Mutating a minibinder against SpoIIID

The target is the sporulation transcriptional regulator SpoIIID from Eubacteriales.

Target sequence: MEKHIHNRVLTICSYILETQATVRQAAGVFGISKSTVHKDLTDRLPSVNKELTCAVKLVLNYNKAECSSRGGKALRQKYIKQEA

Starting binder: MIEIIERALEELEEEVKKKGYKLEPYSVGEDEKGNLPVVFSFLAKDEKGRLRRNWGRPIFSSSLEPLEFEPLGKTNPEKVREVFEMLLELIKAQ

Folding the sequences together gives this model.
Amino acid sequence: MEKHIHNRVLTICSYILETQATVRQAAGVFGISKSTVHKDLTDRLPSVNKELTCAVKLVLNYNKAECSSRGGKALRQKYIKQEA
Amino acid sequence: MIEIIERALEELEEEVKKKGYKLEPYSVGEDEKGNLPVVFSFLAKDEKGRLRRNWGRPIFSSSLEPLEFEPLGKTNPEKVREVFEMLLELIKAQ
């Protein structure tokens, strides 16, 4: 794995674990596509650190469950978090 | 251009150790416009001596001019700006 990809994978992982960011949010922060973020976390991260892979999967699964079950949660993010 | 920022970040890692900070992880990207978002983080002690991770995201142009800077997450904005300004000086020194 190239050094810059290794660093990106670790940086994205650490950011998501600390902030519970979605793949979409991380893609915006890091300036890369959602598919690249997803590949970094699902295909590349396991070869870097299996414990971090498990931890990030929990966050991603939580984020998917929130997306699937919510009716008004996306609206809350837009109007309540304007100050960030 | 990415290589220049990466060298500056490696030097920054050494420079912030003098302040008691640990700069890791960090990454340099390139967006579809050719701009270079950099995400950096560092551990630093807060006023109570607890280690806290701080996050910053500058975006540089392809000519390495700073276009944006954003502190991310739960972050001490003064410490993050300090580290960002050090990064700017190190980039110029390349």
């Amino acid at each position: 794995m190239e050094k810059h990809i290794h660093n990106r994978v670790l940086t994205i992982c650490s950011y998501i674990l600390e902030t519970q960011a979605t793949v979409r949010q991380a893609a915006g922060v890091f300036g890369i596509s959602k598919s690249t973020v997803h590949k970094d976390l699902t295909d590349r991260l396991p070869s870097v650190n299996k414990e971090l892979t498990c931890a990030v999967k929990l966050v991603l699964n939580y984020n998917k469950a929130e997306c699937s079950s919510r009716g008004g949660k996306a609206l809350r993010q837009k109007y309540i978090k304007q100050e960030a | 251009m990415i290589e220049i920022i990466e060298r500056a970040l490696e030097e920054l890692e050494e420079e912030v150790k003098k302040k008691g900070y640990k700069l890791e992880p960090y990454s340099v990207g390139e967006d579809e416009k050719g701009n270079l978002p950099v995400v950096f983080s560092f551990l630093a002690k807060d006023e109570k001596g607890r280690l806290r991770r701080n996050w910053g995201r500058p975006i540089f142009s392809s000519s390495l001019e700073p276009l944006e800077f954003e502190p991310l997450g739960k972050t001490n904005p003064e410490k993050v700006r300090e580290v960002f300004e050090m990064l700017l000086e190190l980039i110029k020194a390349q």

Every structure and outcome here is a computer prediction, and none is a laboratory measurement.

What does W55Y do to the starting design, our first incumbent? The binder's Trp55, on strand 3, lies against the target's Ser14 and Tyr15 and hydrogen-bonds to its Glu18. The mutation is predicted to impair binding, so the incumbent stays. Tyr55 forms hydrogen bonds to Ser14 and the Tyr15 backbone, but only rests against Glu18. The broader tryptophan ring may cover this stretch of helix better.

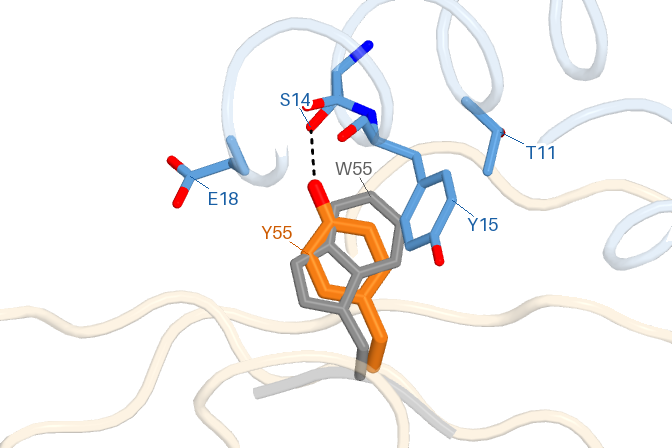
W55Y beside target Thr11, Ser14, Tyr15 and Glu18, with the old side chain in gray, the new in orange and target residues in blue. In every panel, a dashed line is a polar contact in that particular model; the discussion ignores those that don't recur across predictions.

How does L72F fare? Leu72 sits in a binder loop and leans on the target's Tyr15. This variant is expected to be a weaker binder. Phe72 still meets Tyr15, and the binder's Arg57 adds contacts with target Gly28 and Val29, so the contacts leave the decline unexplained.

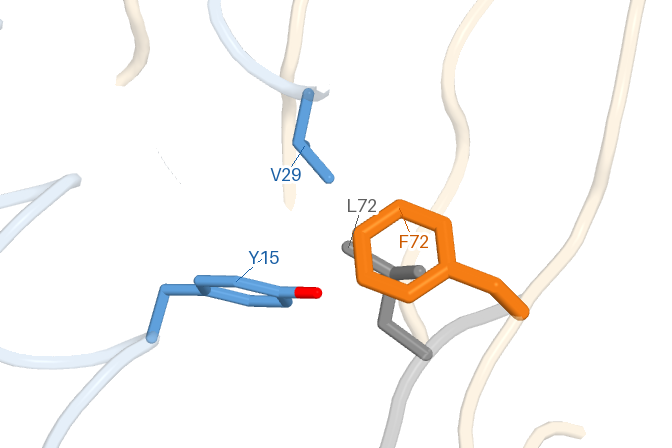
L72F with target Tyr15 and Val29.

What comes of D31N? Asp31, on the binder's strand 1, only grazes the target's Gly31. The swap is predicted to improve binding and joins the incumbent. Asn31 makes the same faint contact, so no new interaction accounts for the gain. Possibly a neutral amide is easier to accommodate than a negative charge beside this target loop.

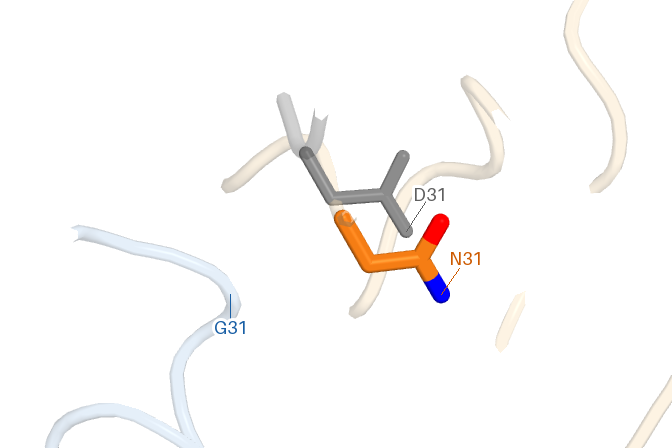
D31N with target Gly31.

What happens with P25S? Pro25, also on strand 1, nestles against the target's Asn7 and Leu10 and has a backbone hydrogen bond to its Thr11. Binding is predicted to be greatly impaired, and the mutation is dropped. Ser25 touches and hydrogen-bonds to Thr11 but leaves Asn7 and Leu10. The binder's Ser27 also loses Thr11, and its Arg53 no longer rests against Glu18. In this setting, removing the rigid ring seems to loosen the fit along the target helix.

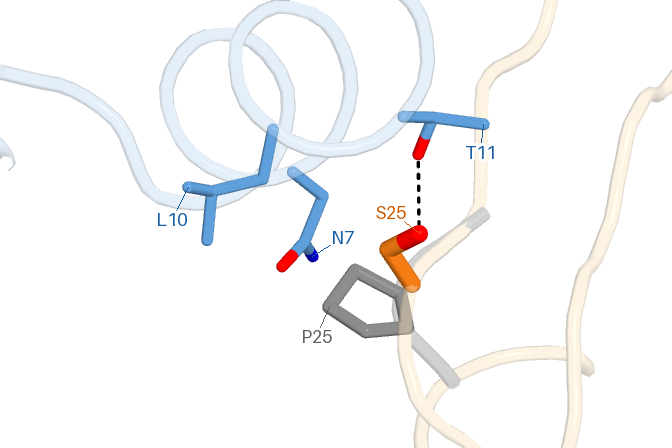
P25S with target Asn7, Leu10 and Thr11.

And the combination P25S+G29S+P37V? Pro25 has the contacts just described, Gly29 brushes the target's Phe30 and Gly31, and Pro37, on strand 2, rests on Phe30. The result is expected to be a stronger binder, and all three mutations carry forward.

Ser25 touches Thr11, Ser29 skims Arg8, Phe30 and Ile32, and Val37 contacts both Phe30 and Gly31. The binder's Asn31 now settles against Gly31, while Arg57 takes up a contact with target Val29 that Val39 gives up. Serine and valine can supply regular strand geometry more readily than glycine and proline, which may help seat the sheet. Since P25S alone is predicted to be costly, its companions apparently compensate, though their shares cannot be separated.

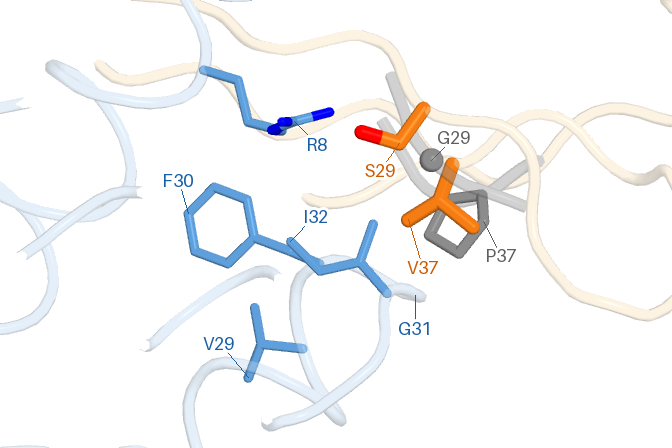
P37V and G29S with target Arg8, Val29, Phe30, Gly31 and Ile32.

How does W55Y behave in this new incumbent? Trp55 still covers the target's Ser14 and Tyr15 and hydrogen-bonds to Glu18. Again the mutation is predicted to impair binding. Tyr55 touches all three and hydrogen-bonds to Ser14, but not to Glu18. The same result in two backgrounds suggests that bonding to Ser14 does not replace what the larger ring offers.

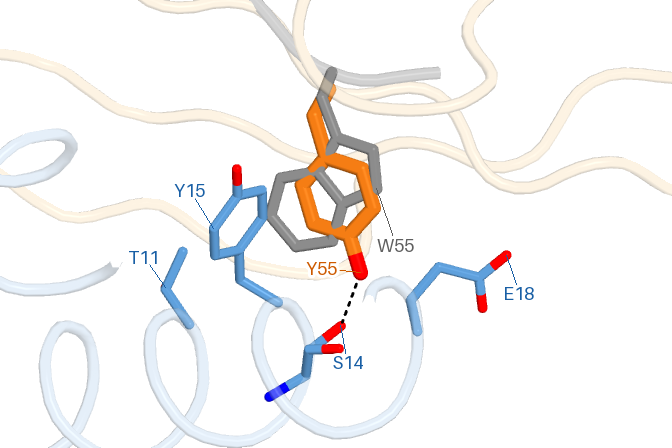
W55Y with target Thr11, Ser14, Tyr15 and Glu18.

What is the effect of E30Q+N31G+V37I? The binder's Glu30 grazes the target's Gly31, Asn31 sits against that glycine, and Val37 contacts both it and Phe30. A weaker binder is expected, and the round is discarded. Gln30 remains marginal, the binder's new Gly31 has no lasting contact, and Ile37 only skims target residues 29 to 31. Binder Ser29, Val39 and Arg57 pick up contacts nearby, but these may not offset the looser fit at positions 31 and 37.

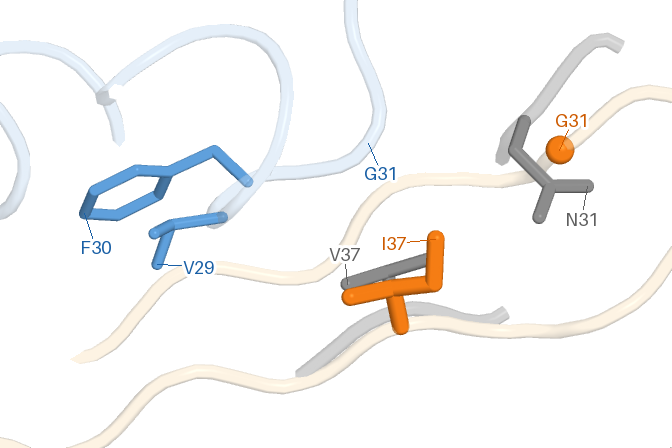
V37I and N31G with target Val29, Phe30 and Gly31.

What about E6S+V39A? Glu6, on the binder's first helix, lightly touches the target's His4, while Val39, on strand 2, spans its Thr11 and Phe30. The pair is predicted to impair binding severely. Ser6 still just brushes His4, and Ala39 keeps Phe30 but loses Thr11. The binder's Trp55 now reaches Thr11, and its Arg57 lets go of Val29. Alanine plausibly leaves a gap in the interface, although E6S may contribute too.

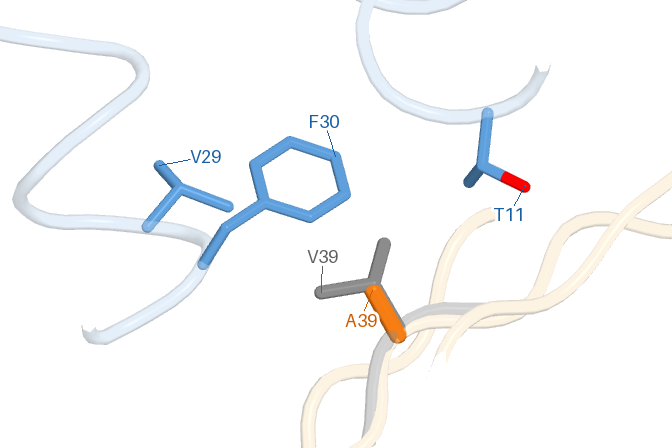
V39A with target Thr11, Val29 and Phe30.

Where does V39T+R53K lead? Val39 touches the target's Thr11 and Phe30, and Arg53, on strand 3, lies against its Glu18 in a salt bridge. This design is expected to be a weaker binder than the incumbent. Thr39 holds only Phe30, with Trp55 again meeting Thr11, and Lys53 trades the salt bridge for a hydrogen bond to Ser14. Either a hydroxyl in a largely nonpolar spot or the lost charge pairing could be responsible.

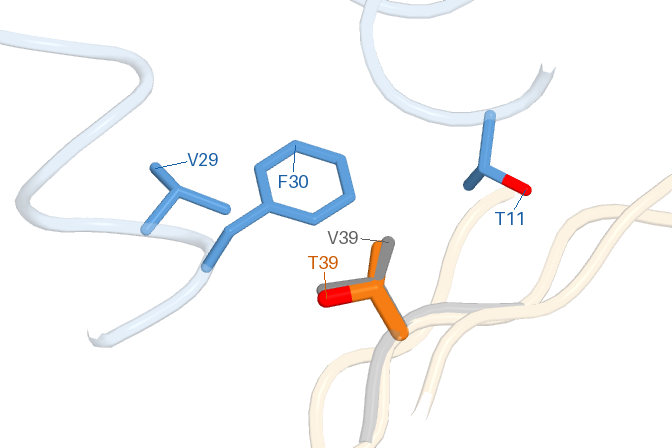
V39T with target Thr11, Val29 and Phe30, the old binder overlaid on the new pose.

What does S27K bring? Ser27, on strand 1, tucks against the target's Arg8, Thr11 and Phe30. The prediction is sharply impaired binding. No reliable arrangement of the complex emerges, so there are no new contacts to read. Lysine is probably too long for this space, and it would bring a positive charge close to Arg8.

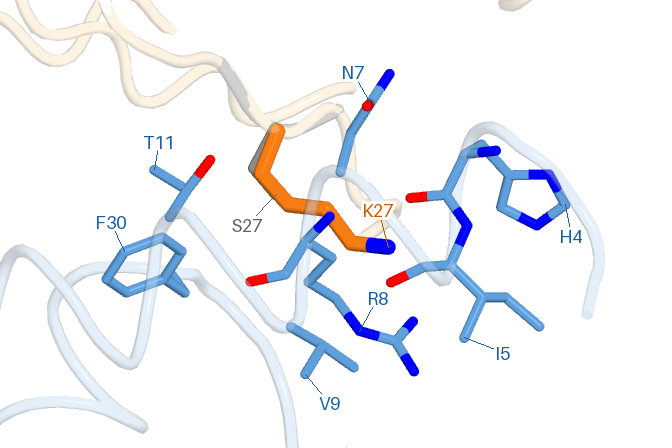
S27K overlaid on the incumbent's pose, with target residues including Arg8, Thr11 and Phe30.

How does the design respond to E10P? Glu10, on the binder's first helix, forms a salt bridge with the target's Lys3. Predicted binding is essentially unchanged, and the incumbent keeps its place. Pro10 has no persistent contact with the target, so the bridge appears dispensable, as solvent-exposed charge pairs often are.

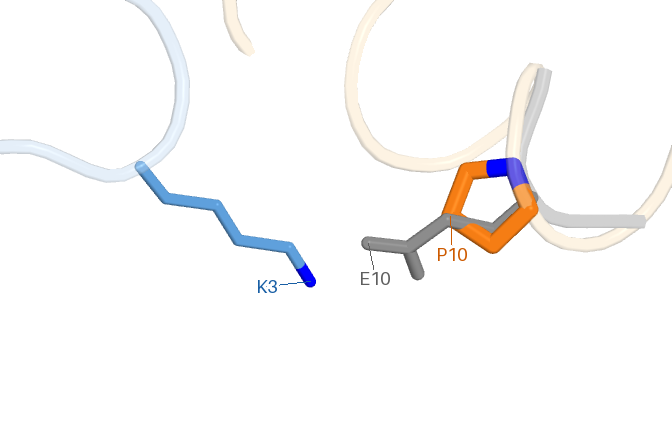
E10P with target Lys3.

What follows from S29A+N54H+G73P? Ser29 skims the target's Arg8, Phe30 and Ile32, while Asn54 on strand 3 and Gly73 in a loop make no regular contact. Together the mutations are predicted to impair binding. Ala29 grazes just Phe30 and Ile32, and His54 and Pro73 stay clear of the target. The binder's Val39 exchanges Thr11 for Val29, and Arg57 bonds to the Gly28 backbone. The sheet may have shifted, but no single mutation can be blamed.

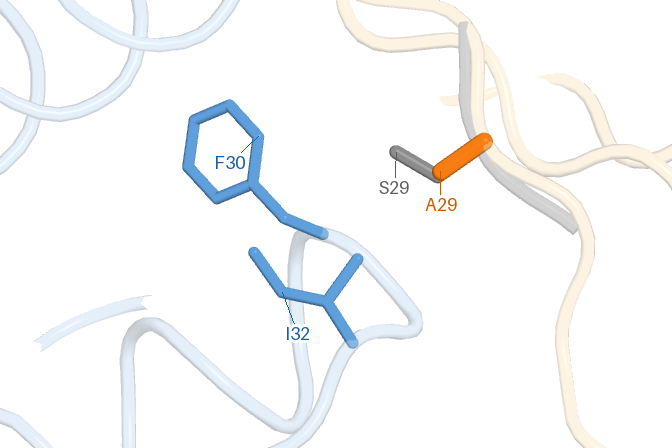
S29A with target Phe30 and Ile32, the old binder overlaid on the new pose.

What does V39F change? Val39 fits between the target's Thr11 and Phe30. A much weaker binder is expected, and the variant cannot be placed on the target with any certainty. The aromatic ring likely needs more room than this site allows.

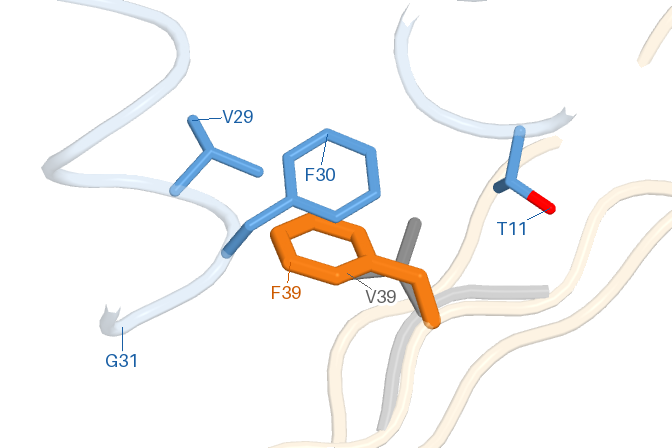
V39F overlaid on the incumbent's pose, with target Thr11, Val29, Phe30 and Gly31.

And V39L, which replaces that same link between the target's Thr11 and Phe30? It is predicted to impair binding, though less drastically. Leu39 contacts Val29 and Phe30, leaving Thr11 to the binder's Trp55. Alanine, threonine and leucine all lose Thr11 here, which suggests that the site needs valine's compact, branched shape as well as its nonpolar character.

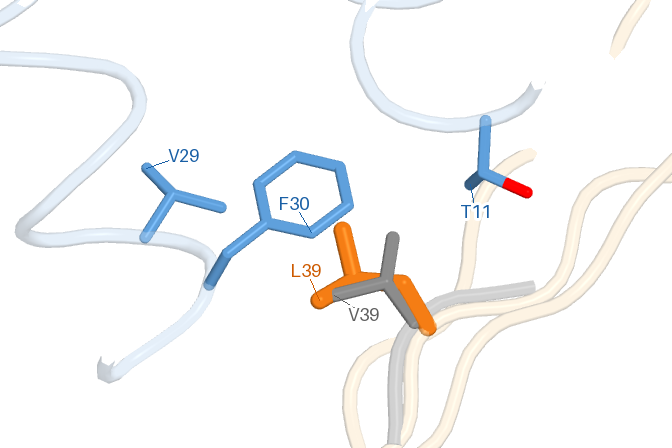
V39L with target Thr11, Val29 and Phe30.

How does Y26L+V39L turn out? Tyr26, on strand 1, hydrogen-bonds through its backbone to the target's Thr11, and Val39 touches Thr11 and Phe30. Predicted binding is heavily impaired, with no trustworthy model of the complex. V39L alone is milder, so Y26L seems to add to the damage. Leucine has the same backbone, which hints that the tyrosine side chain helps hold this strand in position.

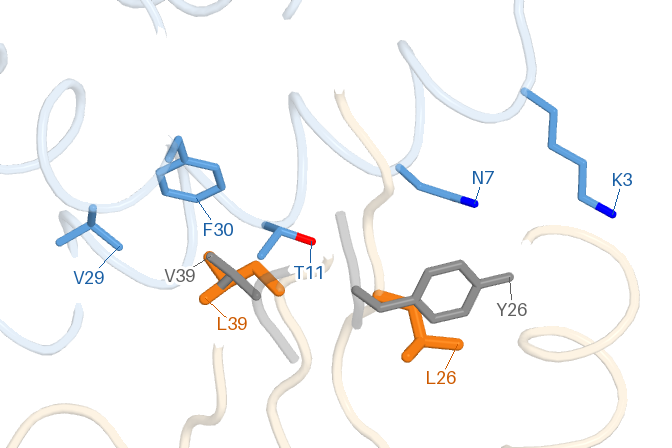
V39L and Y26L with target Lys3, Asn7, Thr11, Val29 and Phe30.

What results from E6N+E30I+L72F? The binder's Glu6 and Glu30 make glancing contact with the target's His4 and Gly31 respectively, and Leu72 leans on Tyr15. The variant is expected to be a far weaker binder. Asn6 loses touch with the target, Ile30 still grazes Gly31, and Phe72 reaches Val29 as well as Tyr15. L72F is unfavorable on its own in the first incumbent, but these small contact changes do not explain so large a drop.

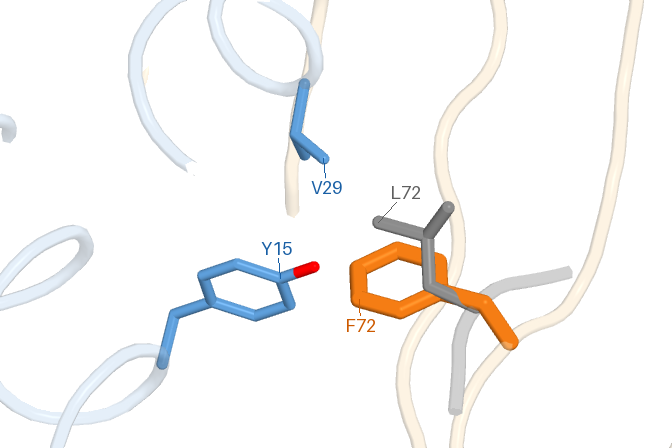
L72F with target Tyr15 and Val29.

What happens with E6M+N54L? Glu6 only brushes the target's His4, and Asn54 has no lasting target contact. The pair is predicted to improve binding, and both mutations enter the incumbent. Met6 lies across the target's Lys3, His4 and Asn7, and the binder's Ile2 now meets His4 too. Flexible, nonpolar methionine may suit the carbon-rich parts of those side chains. Leu54 stays off the target but could steady its strand, and neither mutation is tested alone.

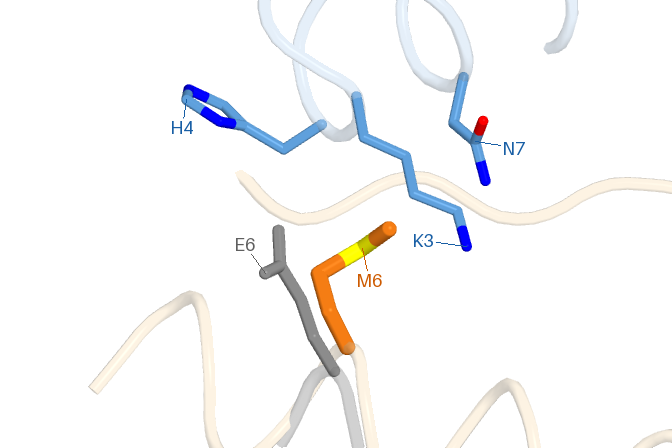
E6M with target Lys3, His4 and Asn7.

What about M6A+S27E? Met6 covers the target's Lys3, His4 and Asn7, and Ser27 sits against its Arg8, Thr11 and Phe30. This round is predicted to impair binding greatly and yields no dependable complex. Alanine is likely too short to cover methionine's patch. Glutamate might seem a partner for Arg8, but its result echoes that of lysine, suggesting crowding at position 27 whatever the charge. The two effects cannot be separated.

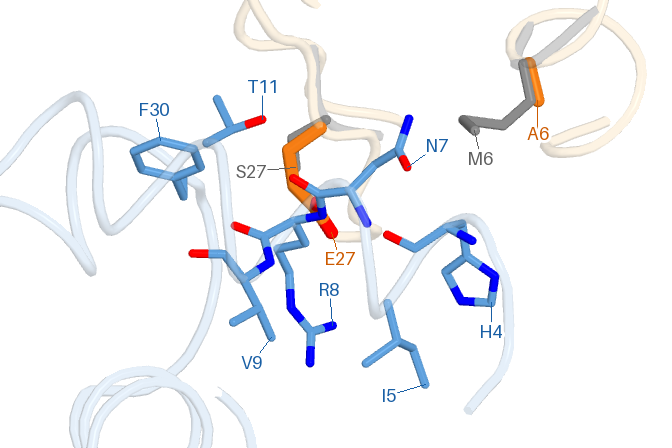
S27E and M6A overlaid on the incumbent's pose, with target residues including His4, Asn7, Arg8, Thr11 and Phe30.

Which design is best overall? It is the incumbent carrying E6M+P25S+G29S+D31N+P37V+N54L, which has a confidently modelled interface and is expected to be a much stronger binder than the starting design.

Final binder: MIEIIMRALEELEEEVKKKGYKLESYSVSENEKGNLVVVFSFLAKDEKGRLRRLWGRPIFSSSLEPLEFEPLGKTNPEKVREVFEMLLELIKAQ

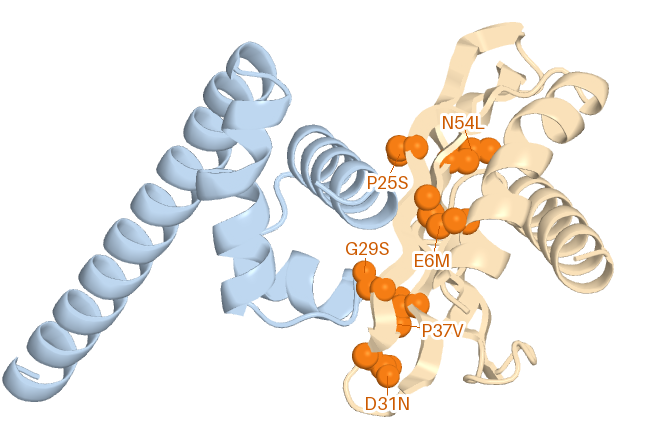
The whole final complex, with the target in pale blue, the binder in pale orange and side chains that differ from the start as orange spheres.

So what does this target want from a binder? The predictions favor a close-fitting sheet over the target's Thr11 and Phe30. That means a small side chain, serine, at binder position 27, a compact nonpolar valine at 39, and Tyr26 with its backbone bond to Thr11. Along the target helix, they favor tryptophan at 55 over Ser14 and Tyr15, and probably arginine at 53 to pair with Glu18. Near the target loop, they prefer neutral Asn31 to aspartate, with Val37 on Phe30 and Arg57 on Val29. Ser25, Ser29 and Val37 are supported only as a set, as are Met6, which covers Lys3, His4 and Asn7, and Leu54.

The predictions argue against long, charged side chains at 27, larger residues at 39 and probably smaller or polar ones too, tyrosine at 55, phenylalanine at 72, and P25S on its own. The salt bridge from Glu10 appears optional, and extra contacts alone do not reliably bring better predicted binding.